The target was large ribosomal subunit protein uL29.

Target sequence: MAILKASEIRELSVEEMKGKIAELKRELMKEGVNKSTGGAPSNPGKISETKRTIARILTIMKEKEAQAENA

Starting nanobody, numbered sequentially along the chain: QVQLQESGGGLVQAGGSLRLSCAASERSFTINTLGWFRQAPGREREFLAQIRYFGEKRYYAESVKDRTTISRDNAKNTVYLEMNNLNADDTGIYFCAAGPGPRMISPSDVGYWGQGTQVTVSS

Co-folded model of the target and the binder:
């Protein structure tokens, strides 16, 4: 299950995308601290989907940067 | 589980202003849009305003956009609604709403609802 679909991400500005990436990275960092202190990840499928969402956002940001250079 | 709690409702004189607050019990990273709906007696819930959690993009219902402002304070997990120049047609229950998408214009787009706060406009 996607946190944000590609079509939804394309509606965001680059500033909004950066804010969301920072939020998602903080969520991943919280899961890493839990593992380091002996805690189990709260939801492994959520971690995987979070990483996938970050990658999806980064890809779309590269597309927007390429479009701006051609304009 | 995110819980939304409205405050600031009550009796307001016609021509006056409404200021509502909505506090979320926690931040969910699956929520990307916050907003407000209202429901007059015997009618369906009506979209009023929304704001994205990141950035400053705001949308308003055409019928109220000239007198309505939505804002947020992410540090407090709170979204606000201000509406000026109230009239009797503004009487109803005002609901805080949060949703997963970048747009939340229909009640079906809403993931979390507040319990609602009554606003009554008197002459």

All structures and binding effects described here were predicted, and none was measured.

Round 1, R52→I/F54→V/G55→K in CDR2: a worse binder by prediction. The binder's R52 had formed salt bridges with target E11 and E16, hydrogen-bonded to the E11 backbone and rested against L12. Its F54 had lain across target E16, G19, K20 and E23, while G55 only grazed E16. The variant could not be placed reliably on the target. Losing a charge suited to those glutamates, along with a broad ring, may have been responsible. The starting design remained the template.

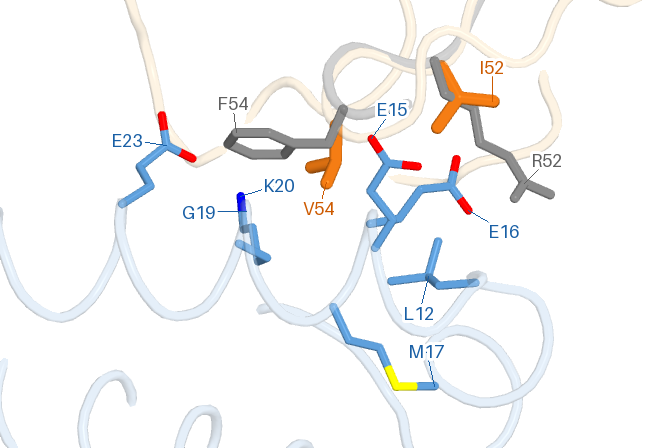
Binder F54→V and R52→I laid onto the earlier design's pose near target L12, E16, K20 and E23, with old side chains gray, new ones orange and target residues blue. In every panel, a dashed line is a polar contact in that particular model; the description keeps to bonds found in a majority of the models.

The outcome of round 2, F29→V in CDR1, was a predicted gain in binding. Phenylalanine had packed against target I3, E23, L24, E27 and K46, with a backbone hydrogen bond to K20. Valine kept all of this except the K46 contact. No new contact explained the gain, though an aliphatic side chain may fit beside target I3 and L24 more comfortably than a ring. The V29 design became the template.

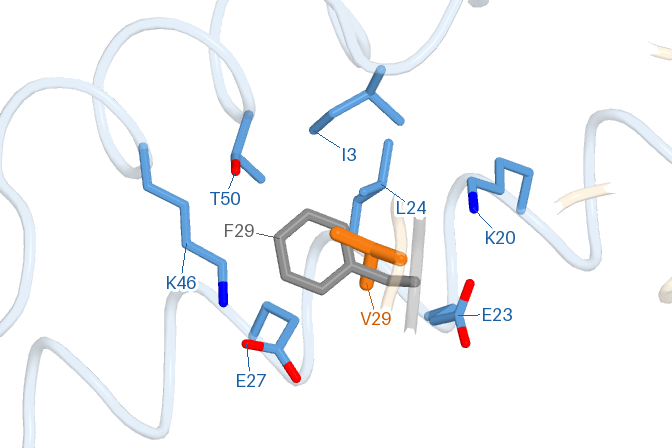
Binder F29→V among target I3, K20, E23, L24, E27 and K46.

With G55→Y in CDR2, round 3 was modelled to bind more loosely. Glycine had made only glancing contact with target E16, yet tyrosine left the binder without a dependable pose. The loop may need glycine's backbone freedom here, or lack room for a large side chain. G55 stayed.

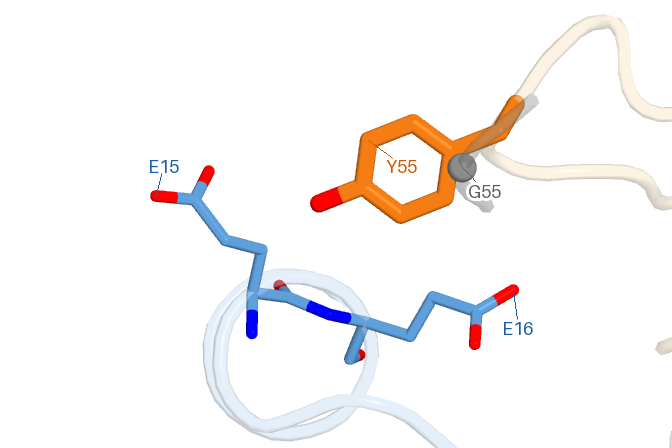
Binder G55→Y beside target E15 and E16.

Round 4, E56→D in CDR2: no change in predicted binding. Neither residue made lasting contact with the target, so shortening the side chain while keeping its charge had little to disturb. The template kept E56.

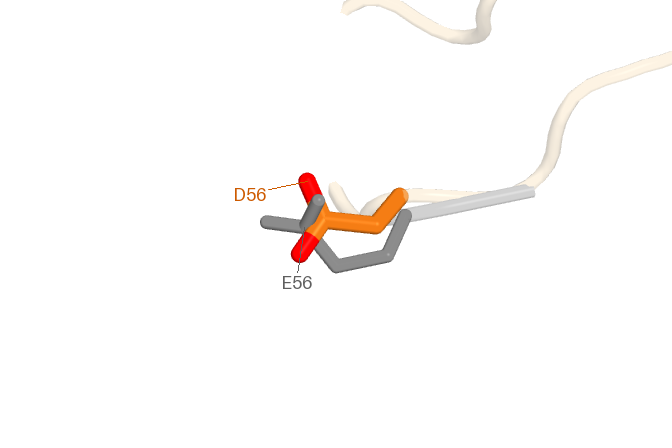
Binder E56→D, with no target residue close enough to be drawn.

The outcome of round 5, N32→G/G101→A/P102→L, was a large predicted loss of binding. In CDR1, N32 had packed against target L4 and hydrogen-bonded to K20. In CDR3, P102 had rested on target E8 and E11, with G101 just brushing E8. No reliable pose emerged. Glycine has no side chain to stand in for the asparagine amide, which was one possible cause, but the CDR3 substitutions could also have contributed. None was kept.

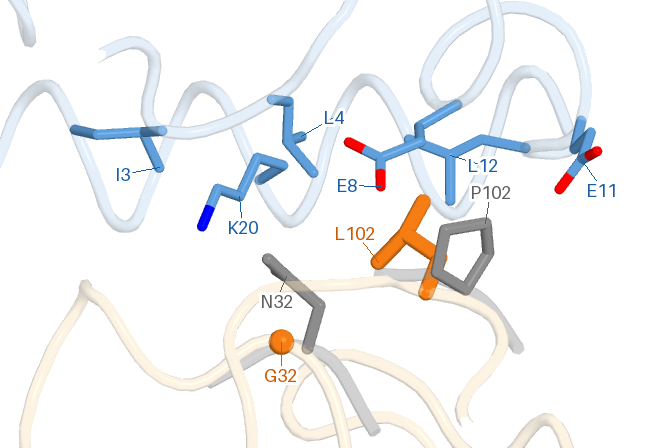
Binder P102→L and N32→G near target I3, L4, E8, E11, L12 and K20.

With V29→L in CDR1, round 6 was expected to bind much like the template. Leucine reproduced valine's packing against target I3, E23, L24 and E27 and its backbone hydrogen bond to K20. The site apparently accepted either branched aliphatic residue, and the extra carbon bought nothing. V29 was retained.

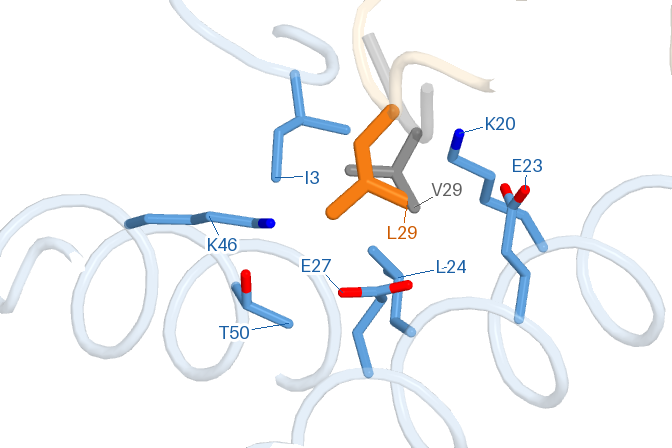
Binder V29→L among target I3, K20, E23, L24, E27 and K46.

Round 7, R52→W/F54→W/P100→T: a worse binder in the models. The two CDR2 substitutions removed R52's salt bridge to target E16 and its hydrogen bond to the E11 backbone, and enlarged the ring lying over target G19 and K20. P100, in CDR3, had only skimmed target I3 and L4. The variant's placement was uncertain, so lost charge and crowding by the tryptophans were only possible explanations. The template was unchanged.

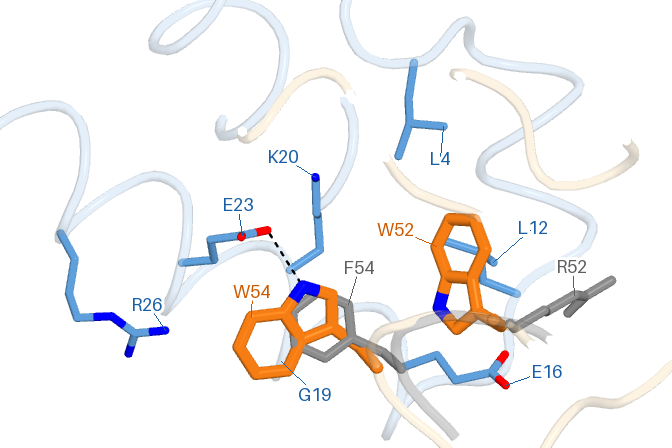
Binder F54→W and R52→W near target L12, E16, G19, K20, E23 and R26.

The outcome of round 8, N32→T/G55→R/P102→D, was a large drop in computed binding. These substitutions, one in each CDR, shortened the residue bonded to target K20, replaced the glycine near target E16, and put an acid where proline had met target E8 and E11. The models gave no trustworthy pose. Repulsion between the aspartate and those glutamates was plausible, although round 3 had shown that replacing G55 could be costly by itself. All three were dropped.

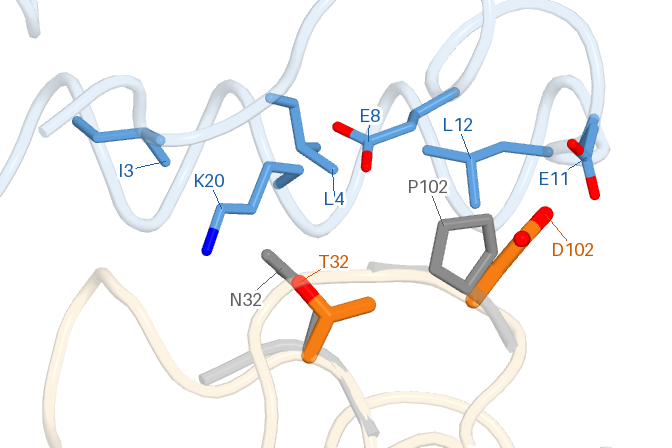
Binder N32→T and P102→D laid onto the earlier design's pose near target L4, E8, E11 and K20.

With T30→Y/G101→Y/P102→I, round 9 was predicted to bind more tightly. In CDR1, threonine had scarcely reached target I3, whereas tyrosine packed against M1, A2, I3 and K46. In CDR3, isoleucine exchanged proline's contact with target E11 for packing on L4 and L12, and kept the E8 contact. It also formed a backbone hydrogen bond to target E8, which proline, lacking an amide hydrogen, cannot donate. Y101 only grazed target K5 and E8, while the binder's P100 and Y112 now settled against target M1. Broader coverage of the target's hydrophobic N-terminus probably helped, though no substitution could be credited alone. This became the template.

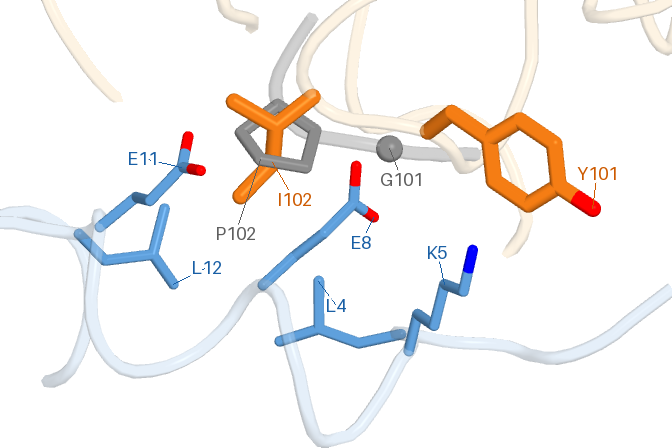
Binder P102→I and G101→Y near target L4, K5, E8, E11 and L12.

Round 10, Y53→L in CDR2: essentially no change in modelled binding. Tyrosine had been at the edge of target E23, and leucine made no persistent contact. Elsewhere, the binder's V29, F54 and I102 picked up packing on target K46, L12 and E11, respectively. The binder's R52 lost its bond to the target's E11 backbone, and its R27, in CDR1, lost both a salt bridge to target E23 and an unfavorable approach to K20. These shifts may have cancelled out. Y53 stayed.

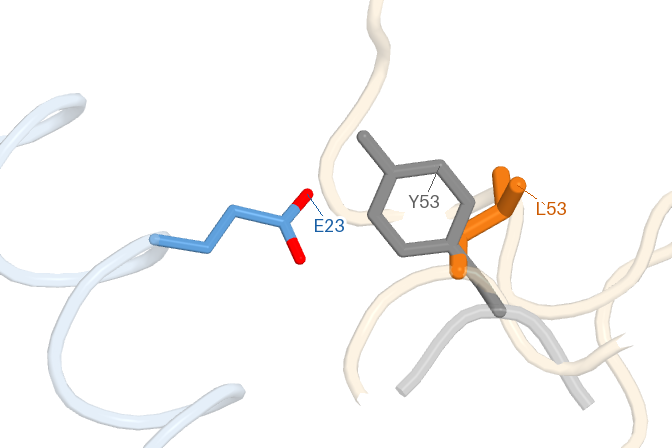
Binder Y53→L beside target E23.

The outcome of round 11, F54→Y/Y101→S/S108→A, was a gain in predicted binding. In CDR2, tyrosine preserved the ring's packing on target E16, G19, K20 and E23 and added a hydrogen bond to E23. In CDR3, serine replaced a loosely touching ring with a hydrogen bond to target E8, while position 108 had no sustained contact either way. The binder's I102 traded target L4 for E11, and its R52 gave up the bond to the target's E11 backbone. Hydroxyls are good donors to glutamate, so the new bonds plausibly outweighed those losses. All three substitutions entered the template.

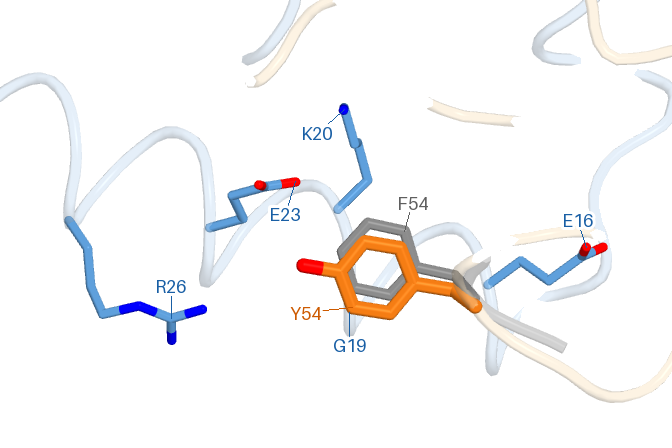
Binder F54→Y near target E16, G19, K20, E23 and R26.

With N32→M/Y54→I/I102→F, round 12 was computed to bind far more loosely. In this template, CDR1's N32 hydrogen-bonded to both the target's I3 backbone and K20, a role methionine is poorly equipped for. Isoleucine lacked the ring and hydroxyl that Y54 had presented to target E23 from CDR2, and phenylalanine added bulk where CDR3 met target E8, E11 and L12. With no credible pose, these possible costs could not be separated. The template stood.

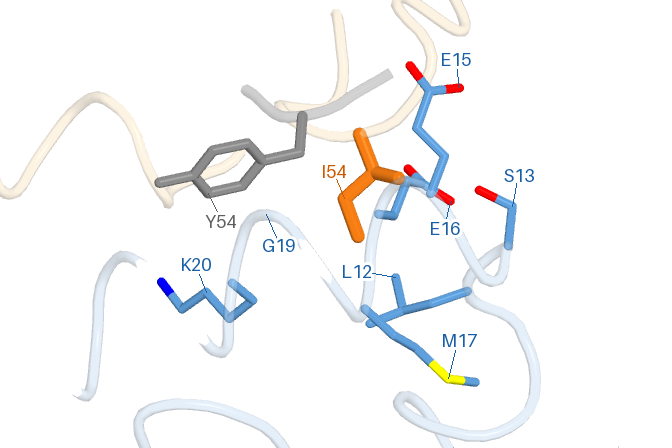
Binder Y54→I laid onto the earlier design's pose near target L12, E16, G19 and K20.

Round 13, R52→H/P100→M/G111→T: a weaker predicted binder. In CDR2, histidine still packed against target E16, but a hydrogen bond took the place of arginine's salt bridge. In CDR3, methionine packed on target M1 as proline had, threonine lost glycine's faint contact with M1, and the neighboring Y112 lost its packing there too. Both the weaker charge pairing and the looser hold on the target's N-terminus could have contributed. None of the substitutions was adopted.

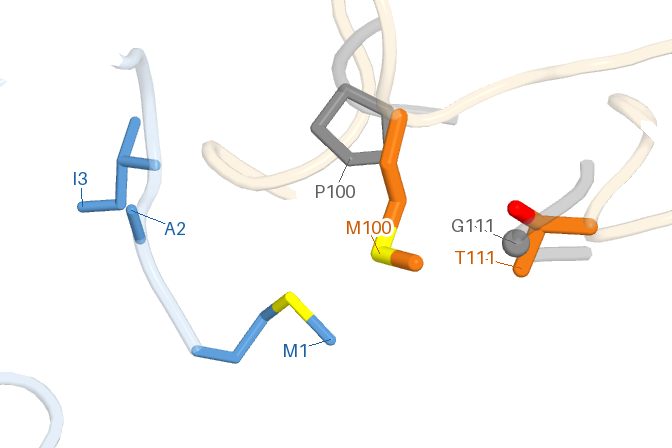
Binder P100→M and G111→T near target M1, A2 and I3.

The outcome of round 14, Y30→W/N32→T/Y112→F, was a steep loss of modelled binding. In CDR1, tryptophan still packed on target M1, I3 and K46 but lost A2, and it touched E49 without the hydrogen bond that Y30 made in the template. Threonine kept the contacts with target L4 and K20 but not the bond to the I3 backbone. In CDR3, F112 no longer held target M1, and I102 slipped off target L12. A new backbone bond from the binder's I31 to target K20 did not compensate. Even conservative substitutions could apparently loosen the fit when combined, and the template was kept.

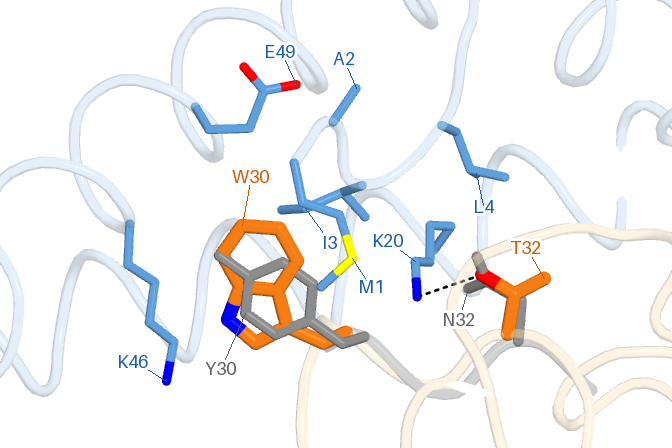
Binder Y30→W and N32→T near target M1, A2, I3, L4, K20, K46 and E49.

With R52→E/Y54→H/R103→Q, round 15 was predicted to bind much more weakly. CDR2's R52 had paired with target E16, and CDR3's R103 with target E11. The substitutions reversed the first charge, neutralized the second and shrank the ring that had reached target E23. The variant found no convincing pose, consistent with a poorer charge match to this acidic surface. It was not carried forward.

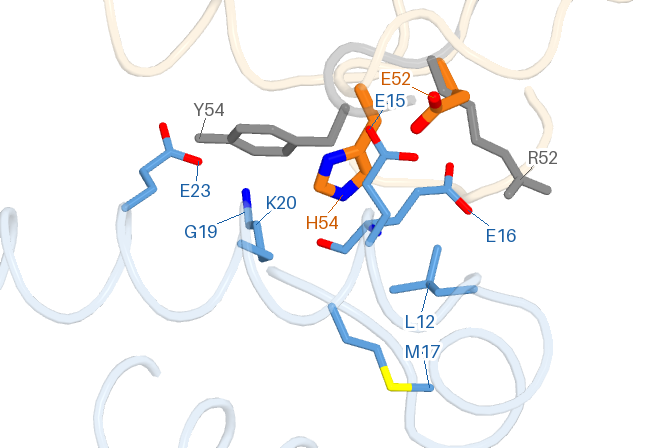
Binder Y54→H and R52→E laid onto the earlier design's pose near target E16, G19, K20 and E23.

Round 16, S101→G in CDR3: a far worse binder by prediction. Serine's hydrogen bond to target E8 gave way to a marginal contact. The binder's R52 also lost its packing on target E16, and its I102 lost target L12. Because this substitution came alone, it showed that serine mattered in this template, probably by bonding to target E8 and steadying the loop. S101 was retained.

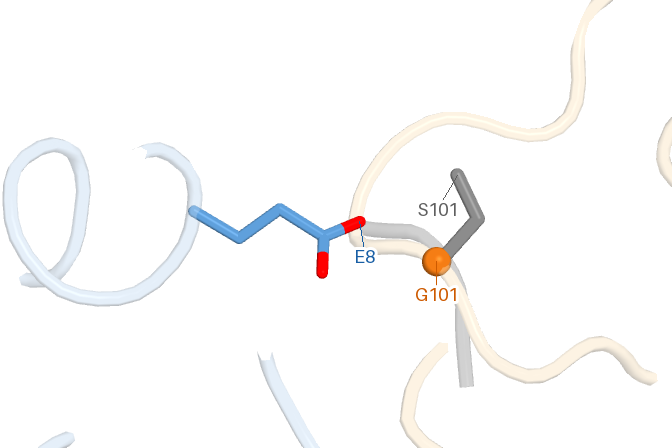
Binder S101→G beside target E8.

The best design was the round 11 template, carrying F29→V/T30→Y/F54→Y/G101→S/P102→I/S108→A relative to the start. Its predicted binding was far better than the starting nanobody's, with moderate confidence in the modelled interface.

Final sequence: QVQLQESGGGLVQAGGSLRLSCAASERSVYINTLGWFRQAPGREREFLAQIRYYGEKRYYAESVKDRTTISRDNAKNTVYLEMNNLNADDTGIYFCAAGPSIRMISPADVGYWGQGTQVTVSS

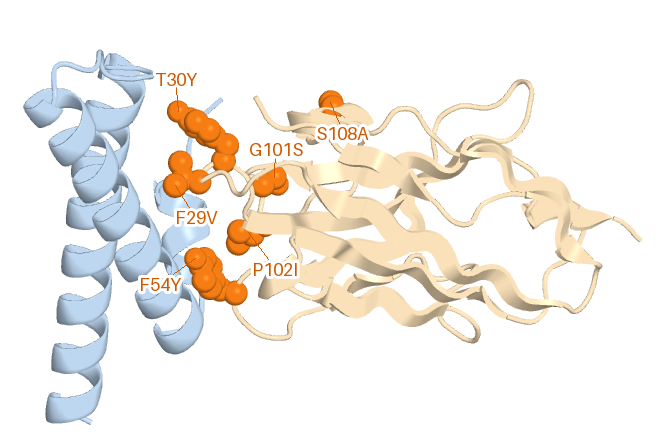
The whole final complex, with the target pale blue, the binder pale orange and side chains that differ from the start as orange spheres.

The predictions favored a binder that covered the target's hydrophobic N-terminus and offered hydrogen-bond donors or positive charges to its glutamates. In CDR1, that meant valine or leucine at 29 against target I3 and L24, tyrosine at 30 spanning target M1 to I3 and bonding to E49, and asparagine at 32 bridging the target's I3 backbone and K20. In CDR2, it meant arginine at 52 for target E16 and tyrosine at 54, lying over target G19 and K20 and bonding to E23. In CDR3, it meant serine at 101 for target E8, isoleucine at 102 against target E8, E11 and L12, and arginine at 103 for target E11, with P100 and Y112 covering target M1. The tested substitutions at binder positions 53 and 56 made little difference.

The clearest things to avoid, each shown by a single substitution, were phenylalanine at 29, tyrosine in place of G55 and glycine in place of S101. The predictions also disfavored every variant that replaced N32 or R52, put an acid near the target's glutamates at 52 or 102, or had anything but phenylalanine or tyrosine at 54, though those substitutions were only tried in combination.